User: What surface does this minibinder cover on the Rap1a immunity protein domain-containing protein from Halioxenophilus aromaticivorans?

Target: MPVEQRDLSGIEFWAAYMSKDVKQRRFAEMYLVGVLDSSEGYMWCGYDQVKGGSIQELLYRKLSKANEEFMAVRASHLITNILADSLPCRERK

Starting binder: SKKKEKKEIKKLMEESFDEALKEVENDPETRKDLEELREELMNNEELRLKHARTFNKGRELGFSPVEILEALLIMVKDSKKRNQ

Co-folded model of the target and the binder:
């Protein structure tokens, strides 16, 4: 089990996502699939505007430069906040 | 039909839990958490359907039952904290 407490911080997510251990990477990728699937259209919009690799590229760009304080939040919030800032839902009135 | 698809995904989830619980039988904490998740997903159709697409995507992408369910464990826990 890659996360002992079942809470996942952005720091833990990023460490797993960039890990040399394939099990860690697969966990992070599966978790990311779930976060994207559950949040698109509500917190961010843009599957139509981005190709599949663009989201991973965006996250890599933002998180590789992020400091520890920025990443020390719940991973789902970190991911969705980044996406909401870069790919906002336009039609909210 | 969509009703048939909902029954199929529930059956697939039950089978995935059986497989994952057997794989982690020597890890009591993970086993306990997965049994709690199983109870929540099997007894709450709304919650199950909320996560069914993610579950199905994980299977299509080639993730194992343990990998999918451990990710869902965190996601469902996040949902509960947000509602509290």
């Amino acid at each position: 089990m890659p996360v002992e407490q079942r809470d996942l911080s952005g720091i833990e997510f990023w460490a797993a996502y960039m890990s040399k251990d394939v099990k860690q990477r697969r966990f992070a990728e599966m978790y990311l699939v779930g976060v994207l699937d559950s949040s698109e259209g509500y917190m961010w919009c843009g599957y139509d505007q981005v190709k599949g690799g663009s989201i991973q590229e965006l996250l890599y760009r933002k998180l590789s430069k992020a400091n520890e304080e920025f990443m020390a939040v719940r991973a789902s919030h970190l991911i969705t906040n980044i996406l909401a800032d870069s790919l906002p839902c336009r039609e909210r009135k | 039909s969509k009703k048939k698809e909902k029954k199929e995904i529930k059956k697939l989830m039950e089978e995935s839990f059986d497989e994952a619980l057997k794989e982690v039988e020597n890890d009591p904490e993970t086993r306990k958490d997965l049994e709690e998740l199983r109870e929540e997903l099997m007894n709450n159709e709304e919650l199950r359907l909320k996560h069914a697409r993610t579950f199905n995507k994980g299977r299509e992408l080639g993730f194992s039952p343990v990998e999918i369910l451990e990710a869902l464990l965190i996601m469902v826990k996040d949902s509960k904290k947000r509602n509290q």

Expert: It covers a helical face of the target from Arg26 to Asp37, the N-terminal loop around Arg6, and a patch at Arg74 and Ser76. Target Met30 and Tyr31 offer a hydrophobic center with charged residues around it. All structures and effects here are computed predictions, not measurements.

User: What does the first step, S64W+I68T, do?

Expert: It is predicted to impair binding severely. Binder Ile68 rests on target Met30, while loop residue Ser64 only grazes target Arg26. The variant cannot be placed reliably, so its contacts are unknown, but polar threonine may suit the methionine poorly.

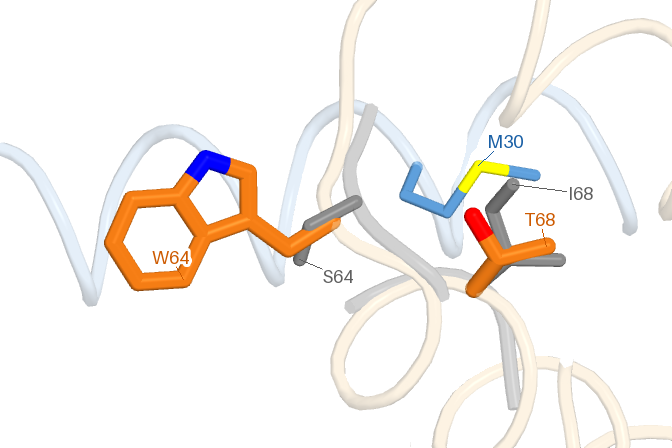
S64W+I68T near target Met30, with old side chains gray, new ones orange and target residues blue. Each close-up shows one of several predicted models, with close polar atoms joined by dashes; a bond that most other predictions lack is treated as absent in the text.

User: And D33E+E67P?

Expert: This is expected to hurt badly, leaving no trustworthy pose. Binder Asp33 and Glu67 form salt bridges with target Arg6 and Arg26, respectively. Glutamate keeps the charge at 33, whereas proline removes it at 67 and could distort helix 4.

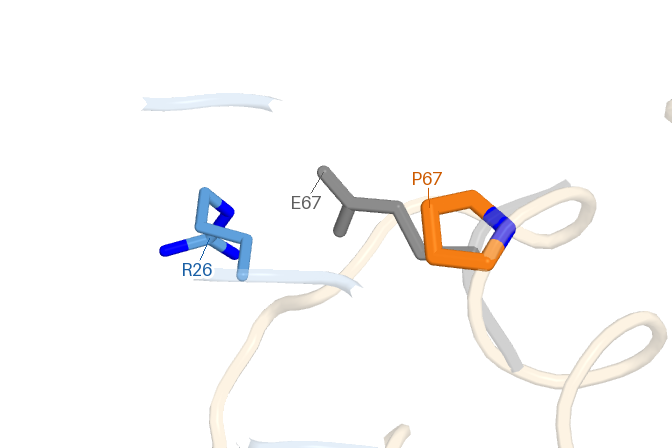
E67P beside target Arg26.

User: What about T30E+F63M?

Expert: The pair is predicted to diminish binding sharply. Binder Thr30 hydrogen-bonds to target Arg6, but Glu30 finds no lasting partner. Binder Met63 keeps the phenylalanine's contacts with target Arg26 and Met30 but not Glu29. New contacts from binder Leu61 and Thr54 apparently cannot offset the losses, which include Asp33's salt bridge.

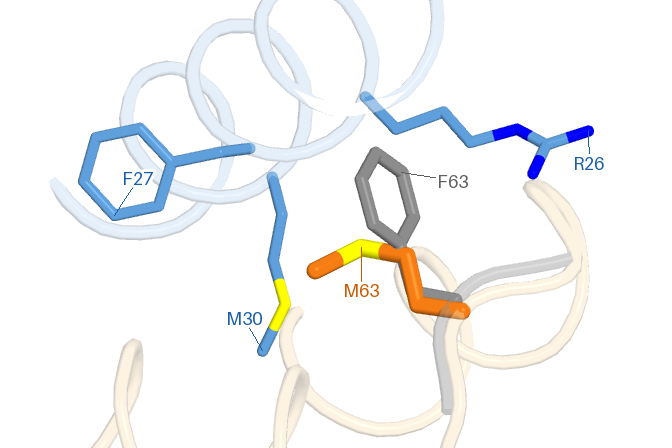
F63M with target Arg26, Phe27 and Met30.

User: How does E29Q+I74M fare?

Expert: A large reduction in affinity is expected, with no dependable pose. Binder Glu29 hardly reaches the target, but Ile74 nestles against target Leu8, Phe27 and Tyr31. Longer, unbranched methionine may fit there poorly.

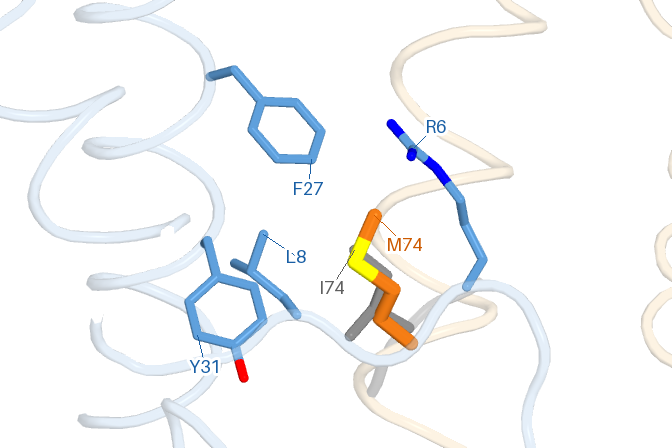
I74M among target Arg6, Leu8, Phe27 and Tyr31.

User: What happens with E67L+L73Q?

Expert: It is predicted to be very damaging, and the binder's placement becomes uncertain. Leucine cannot replace binder Glu67's salt bridge to target Arg26, and glutamine makes binder position 73, which leans on target Arg6, more polar. Either could matter.

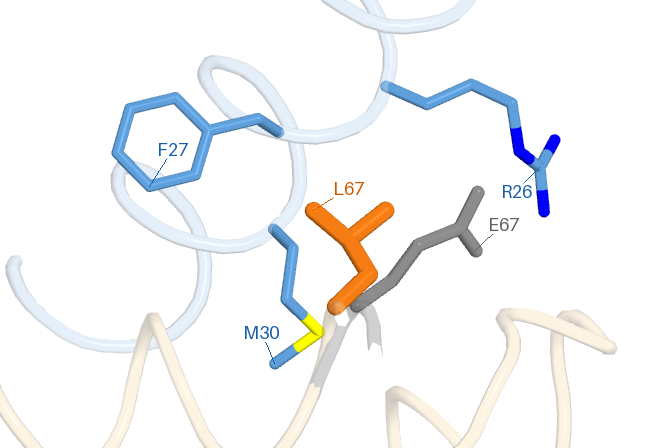
E67L near target Arg26, Phe27 and Met30.

User: And F63P+E70K?

Expert: Binding is predicted to be greatly impaired, with no reliable pose. Proline removes the binder ring that covers target Arg26, Glu29 and Met30, and constrains the loop. Lysine reverses the charge at binder position 70, which just brushes target Phe27.

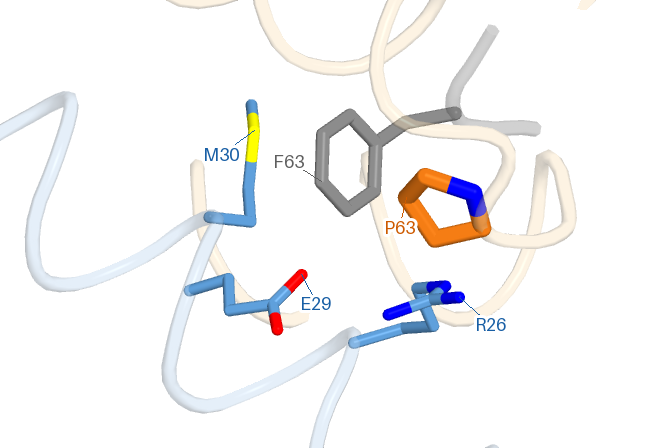
F63P facing target Arg26, Glu29 and Met30.

User: What does L61I+S64T do?

Expert: It is expected to hurt considerably, and no convincing complex emerges. Binder Leu61 and Ser64 only skim target Val33 and Arg26, so contacts do not explain this. Branching near the backbone might disturb the turn after helix 3.

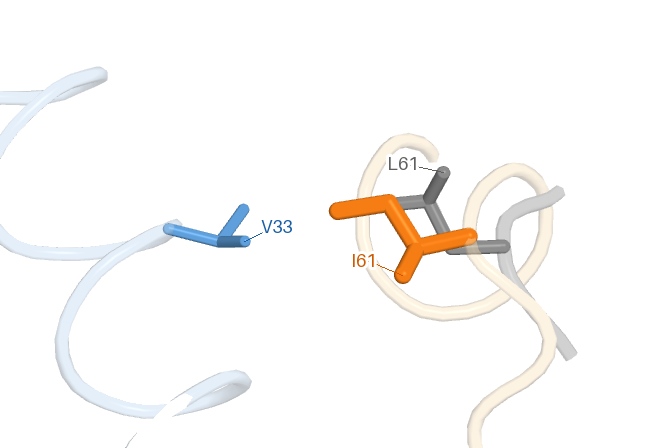
L61I beside target Val33.

User: How about I68L+E70G?

Expert: This is predicted to diminish binding greatly, leaving the pose unresolved. Leucine reshapes the binder side chain lying on target Met30, while glycine at the marginal position 70 could loosen helix 4.

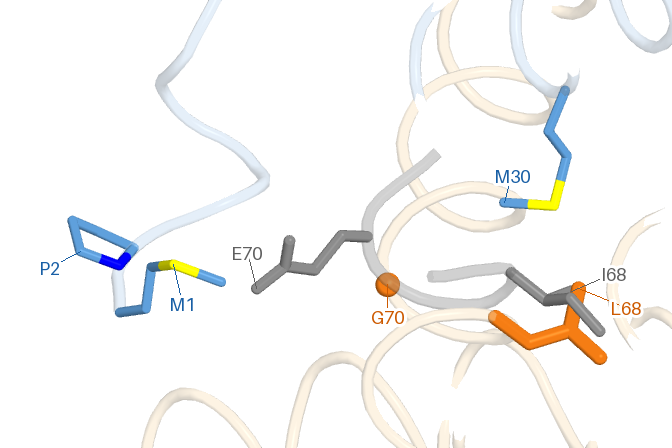
I68L+E70G with target Met1, Pro2 and Met30.

User: And I74V+N83W?

Expert: The pair is predicted to improve binding and becomes the parent. Binder Val74 retains isoleucine's contacts with target Leu8, Phe27 and Tyr31. Binder Leu73 gains target Val3, while Thr30 loses its hydrogen bond to target Arg6. The smaller valine may let helix 4 settle better. Neither Asn83 nor Trp83 steadily touches the target, though an indirect contribution remains possible.

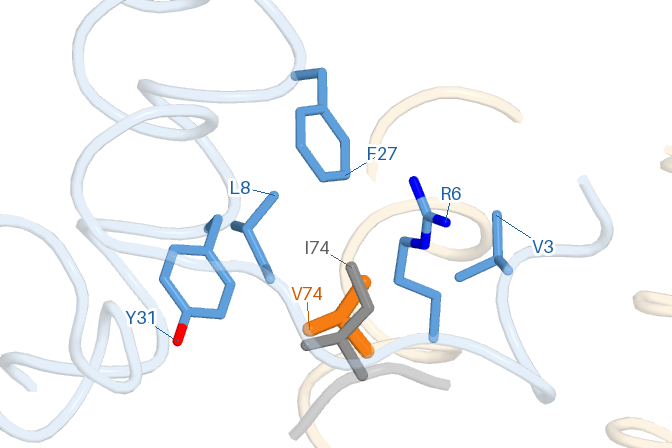
I74V among target Val3, Arg6, Leu8, Phe27 and Tyr31.

User: What does T54S+F63Y do to this parent?

Expert: It is expected to reduce affinity steeply, with no credible pose. Binder Thr54 sits against target Gly34 and hydrogen-bonds to Asp37; serine keeps the hydroxyl but lacks the methyl that may fill space over the glycine. Tyrosine adds a hydroxyl to the binder's ring at 63.

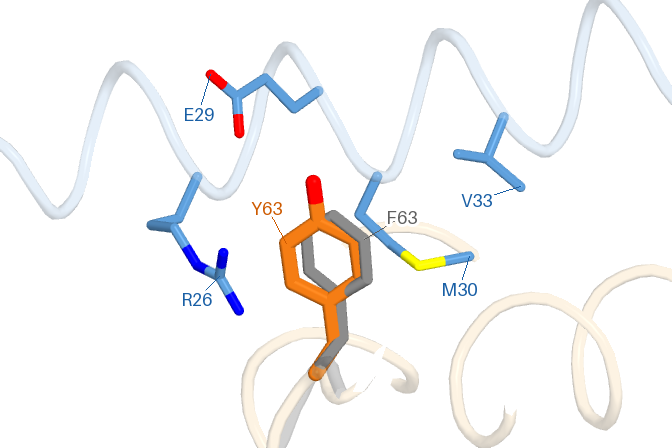
F63Y near target Arg26, Glu29, Met30 and Val33.

User: What about E70Q+D78E?

Expert: This is predicted to be highly damaging, and the pose is uncertain. Binder Asp78 hydrogen-bonds to target Tyr31 and pairs with target Arg74, an arrangement that longer glutamate might overshoot. Glutamine removes a peripheral charge at binder position 70.

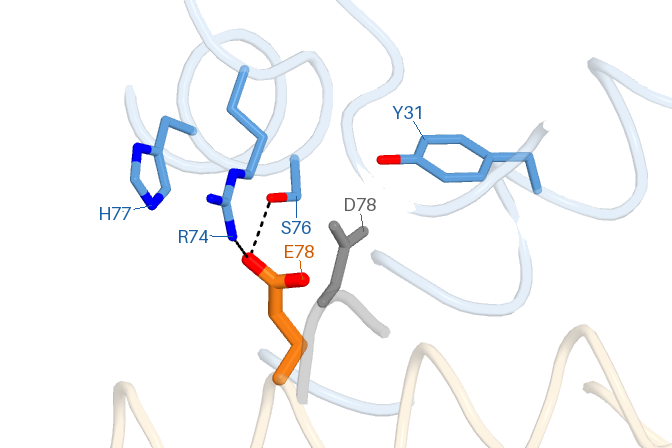
D78E with target Tyr31, Arg74, Ser76 and His77.

User: And E70Q+M75L?

Expert: It is expected to enhance affinity, so both mutations carry forward. Binder Leu75 keeps methionine's contacts with target Tyr31 and Gly34 and adds Val35, suggesting a snugger hydrophobic fit, although binder Leu73 loses target Val3. Binder Gln70 only brushes target Met1 and Phe27. Its presence here points to D78E as the previous step's likelier problem.

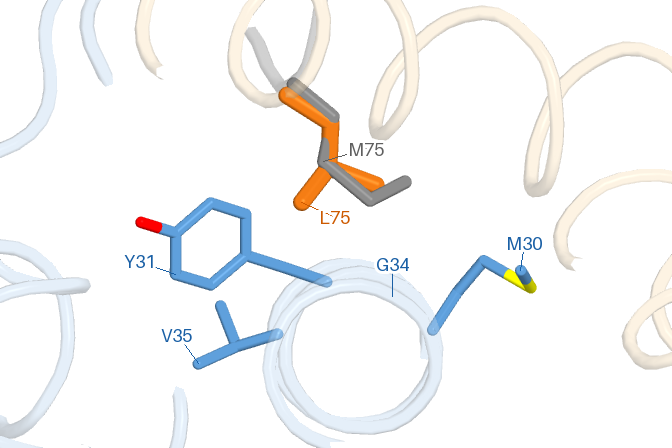
M75L against target Met30, Tyr31, Gly34 and Val35.

User: How does F63I+L75W fare?

Expert: Severely impaired binding is predicted, without a settled pose. Tryptophan may be too bulky for binder Leu75's place against target Tyr31, Gly34 and Val35, and isoleucine removes the binder's flat ring over target Arg26 and Met30.

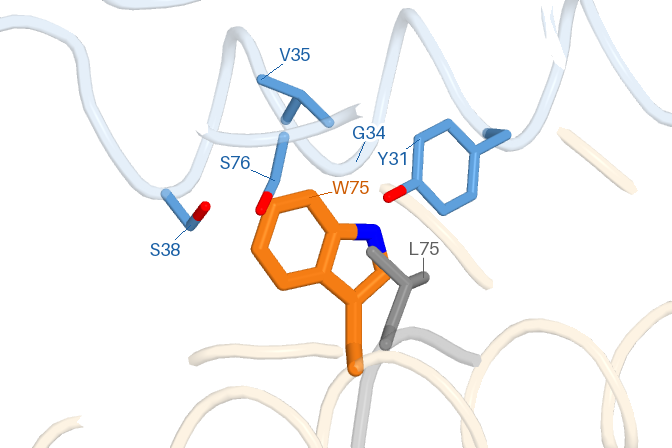
L75W with target Tyr31, Gly34, Val35, Ser38 and Ser76.

User: What happens with G58S+D78E?

Expert: This is expected to hurt greatly, and the binder cannot be positioned with confidence. Binder Asp78 links target Tyr31, Ser76 and Arg74 in the parent, so glutamate's length is again suspect. Serine could also crowd the spot where binder Gly58 approaches target Met30.

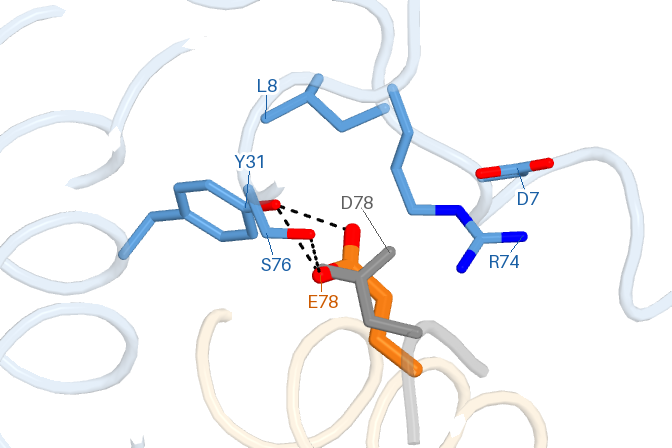
D78E near target Asp7, Leu8, Tyr31, Arg74 and Ser76.

User: And V74A+L75M?

Expert: The predicted effect is strongly diminished binding. Binder Val74 touches target Arg6, Leu8, Phe27 and Tyr31, but alanine reaches only Tyr31, and Met75 gives up target Val35. The pose shifts, pulling binder Ile68 off target Met30 and binder Lys77 off target Arg6 and Asp7. The hydrophobic center probably ends up underfilled.

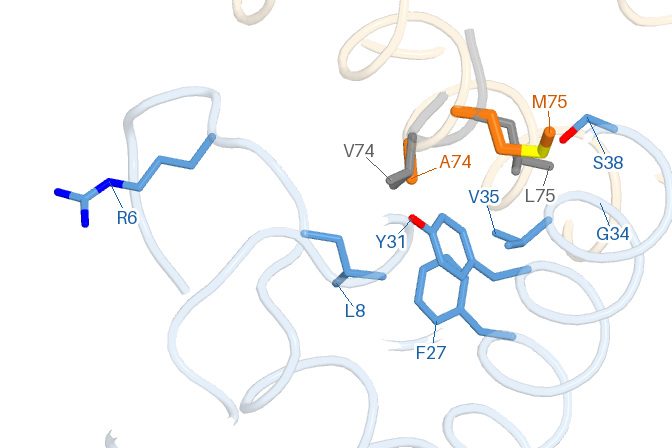
V74A+L75M with target Arg6, Leu8, Phe27, Tyr31, Gly34, Val35 and Ser38.

User: What about D33Y+F63Y?

Expert: This is predicted to be advantageous and becomes the parent. Binder Asp33 has a backbone hydrogen bond with target Arg6; Tyr33 instead lies against target Gln5 and Arg6 and hydrogen-bonds to Gln5's backbone. Binder Leu73 gains a backbone hydrogen bond with that arginine. Binder Tyr63 keeps target Arg26 and Met30 but loses Glu29. A better grip on the N-terminal loop may explain the gain, and T54S now looks the likelier culprit in its earlier pairing with F63Y.

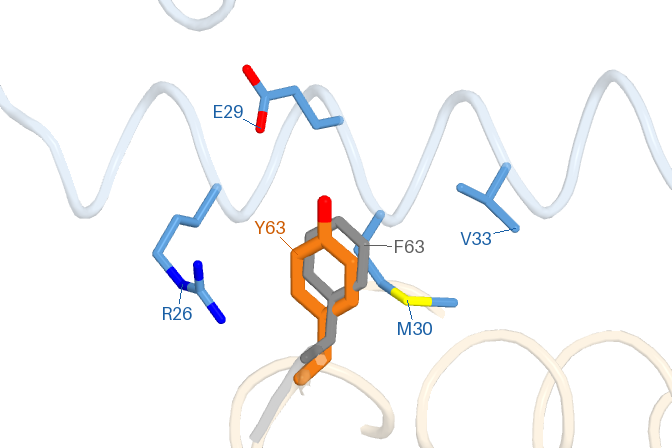
F63Y beside target Arg26, Glu29, Met30 and Val33.

User: And Y33E+V74I?

Expert: It is expected to reduce affinity. Binder Glu33 merely skims the target loop that tyrosine holds. Binder Ile74 regains target Phe27 but loses Val3 and Arg6. Binder Tyr63 adds a hydrogen bond to target Glu29, yet the salt bridges from binder Glu40 and Lys77 to target Arg6 and Asp7 disappear, as does Leu73's hydrogen bond. The hold on the loop seems to loosen.

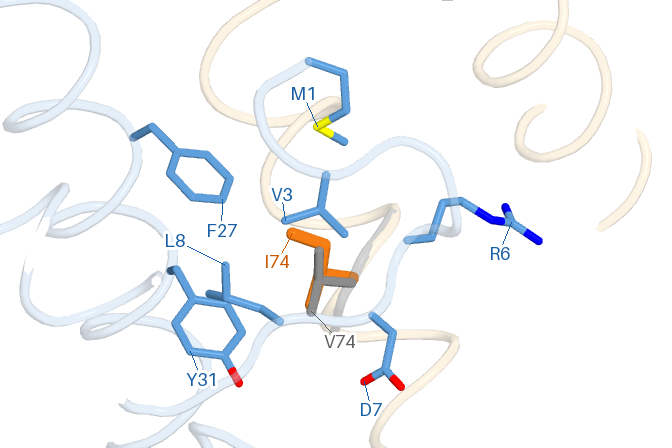
V74I among target Met1, Val3, Arg6, Asp7, Leu8, Phe27 and Tyr31.

User: What does G58L+E67S do?

Expert: It is predicted to be severely damaging, with no reliable pose. Serine gives up binder Glu67's salt bridge to target Arg26, and leucine at binder position 58 may collide with target Met30.

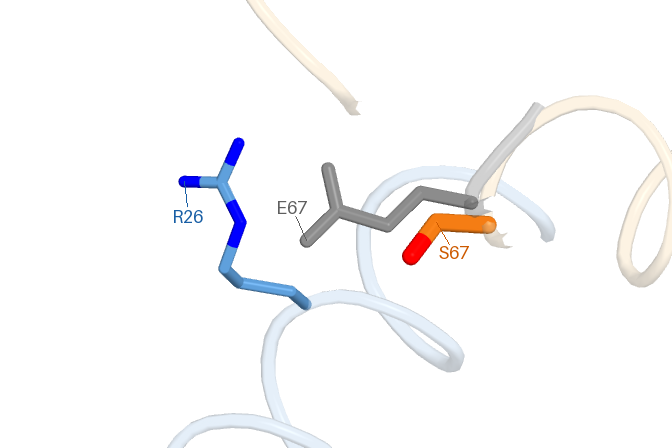
E67S beside target Arg26.

User: Which design is best overall, and what does this target want?

Expert: The best combines D33Y+F63Y+E70Q+I74V+M75L+N83W. It is predicted to bind far better than the start, with a confidently modelled interface.

Final binder: SKKKEKKEIKKLMEESFDEALKEVENDPETRKYLEELREELMNNEELRLKHARTFNKGRELGYSPVEILQALLVLVKDSKKRWQ

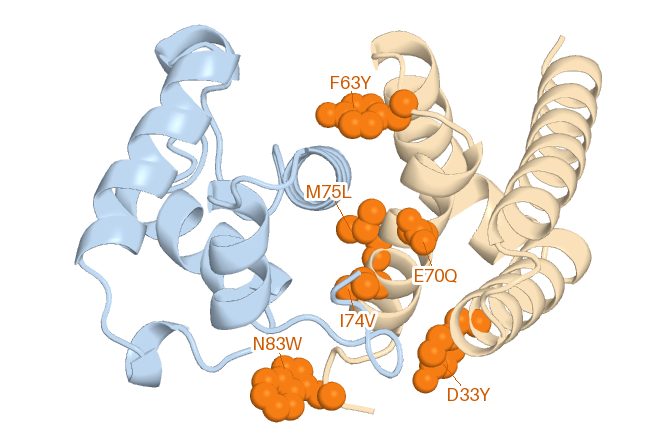
The final complex, with the target pale blue, the binder pale orange and side chains that differ from the start as orange spheres.

Since mutations come in pairs, individual preferences are inferences. The predictions favor compact hydrophobic side chains at the center: binder Ala71 on target Met30 and Tyr31, Val74 by target Leu8 and Tyr31, and Leu75 reaching target Val35. They favor aromatic rings at binder position 33, against target Gln5 and Arg6, and at 63, over target Arg26 and Met30, with binder Leu73 also holding the N-terminal loop.

Around the rim they favor complementary charges: binder Glu40, Glu67 and Asp78 face target Arg6, Arg26 and Arg74, respectively, while binder Arg53 and Lys57 meet target Asp37, and Lys77 meets target Asp7. Binder Thr54 adds hydrogen bonding to target Asp37.

On the binder, the predictions argue against removing the acid at 67, lengthening Asp78, losing the ring at 63, shrinking 74 to alanine or putting tryptophan at 75. They also suggest leaving Thr54, Gly58, Leu61, Ser64 and Ile68 alone, since even conservative changes there accompany large predicted losses.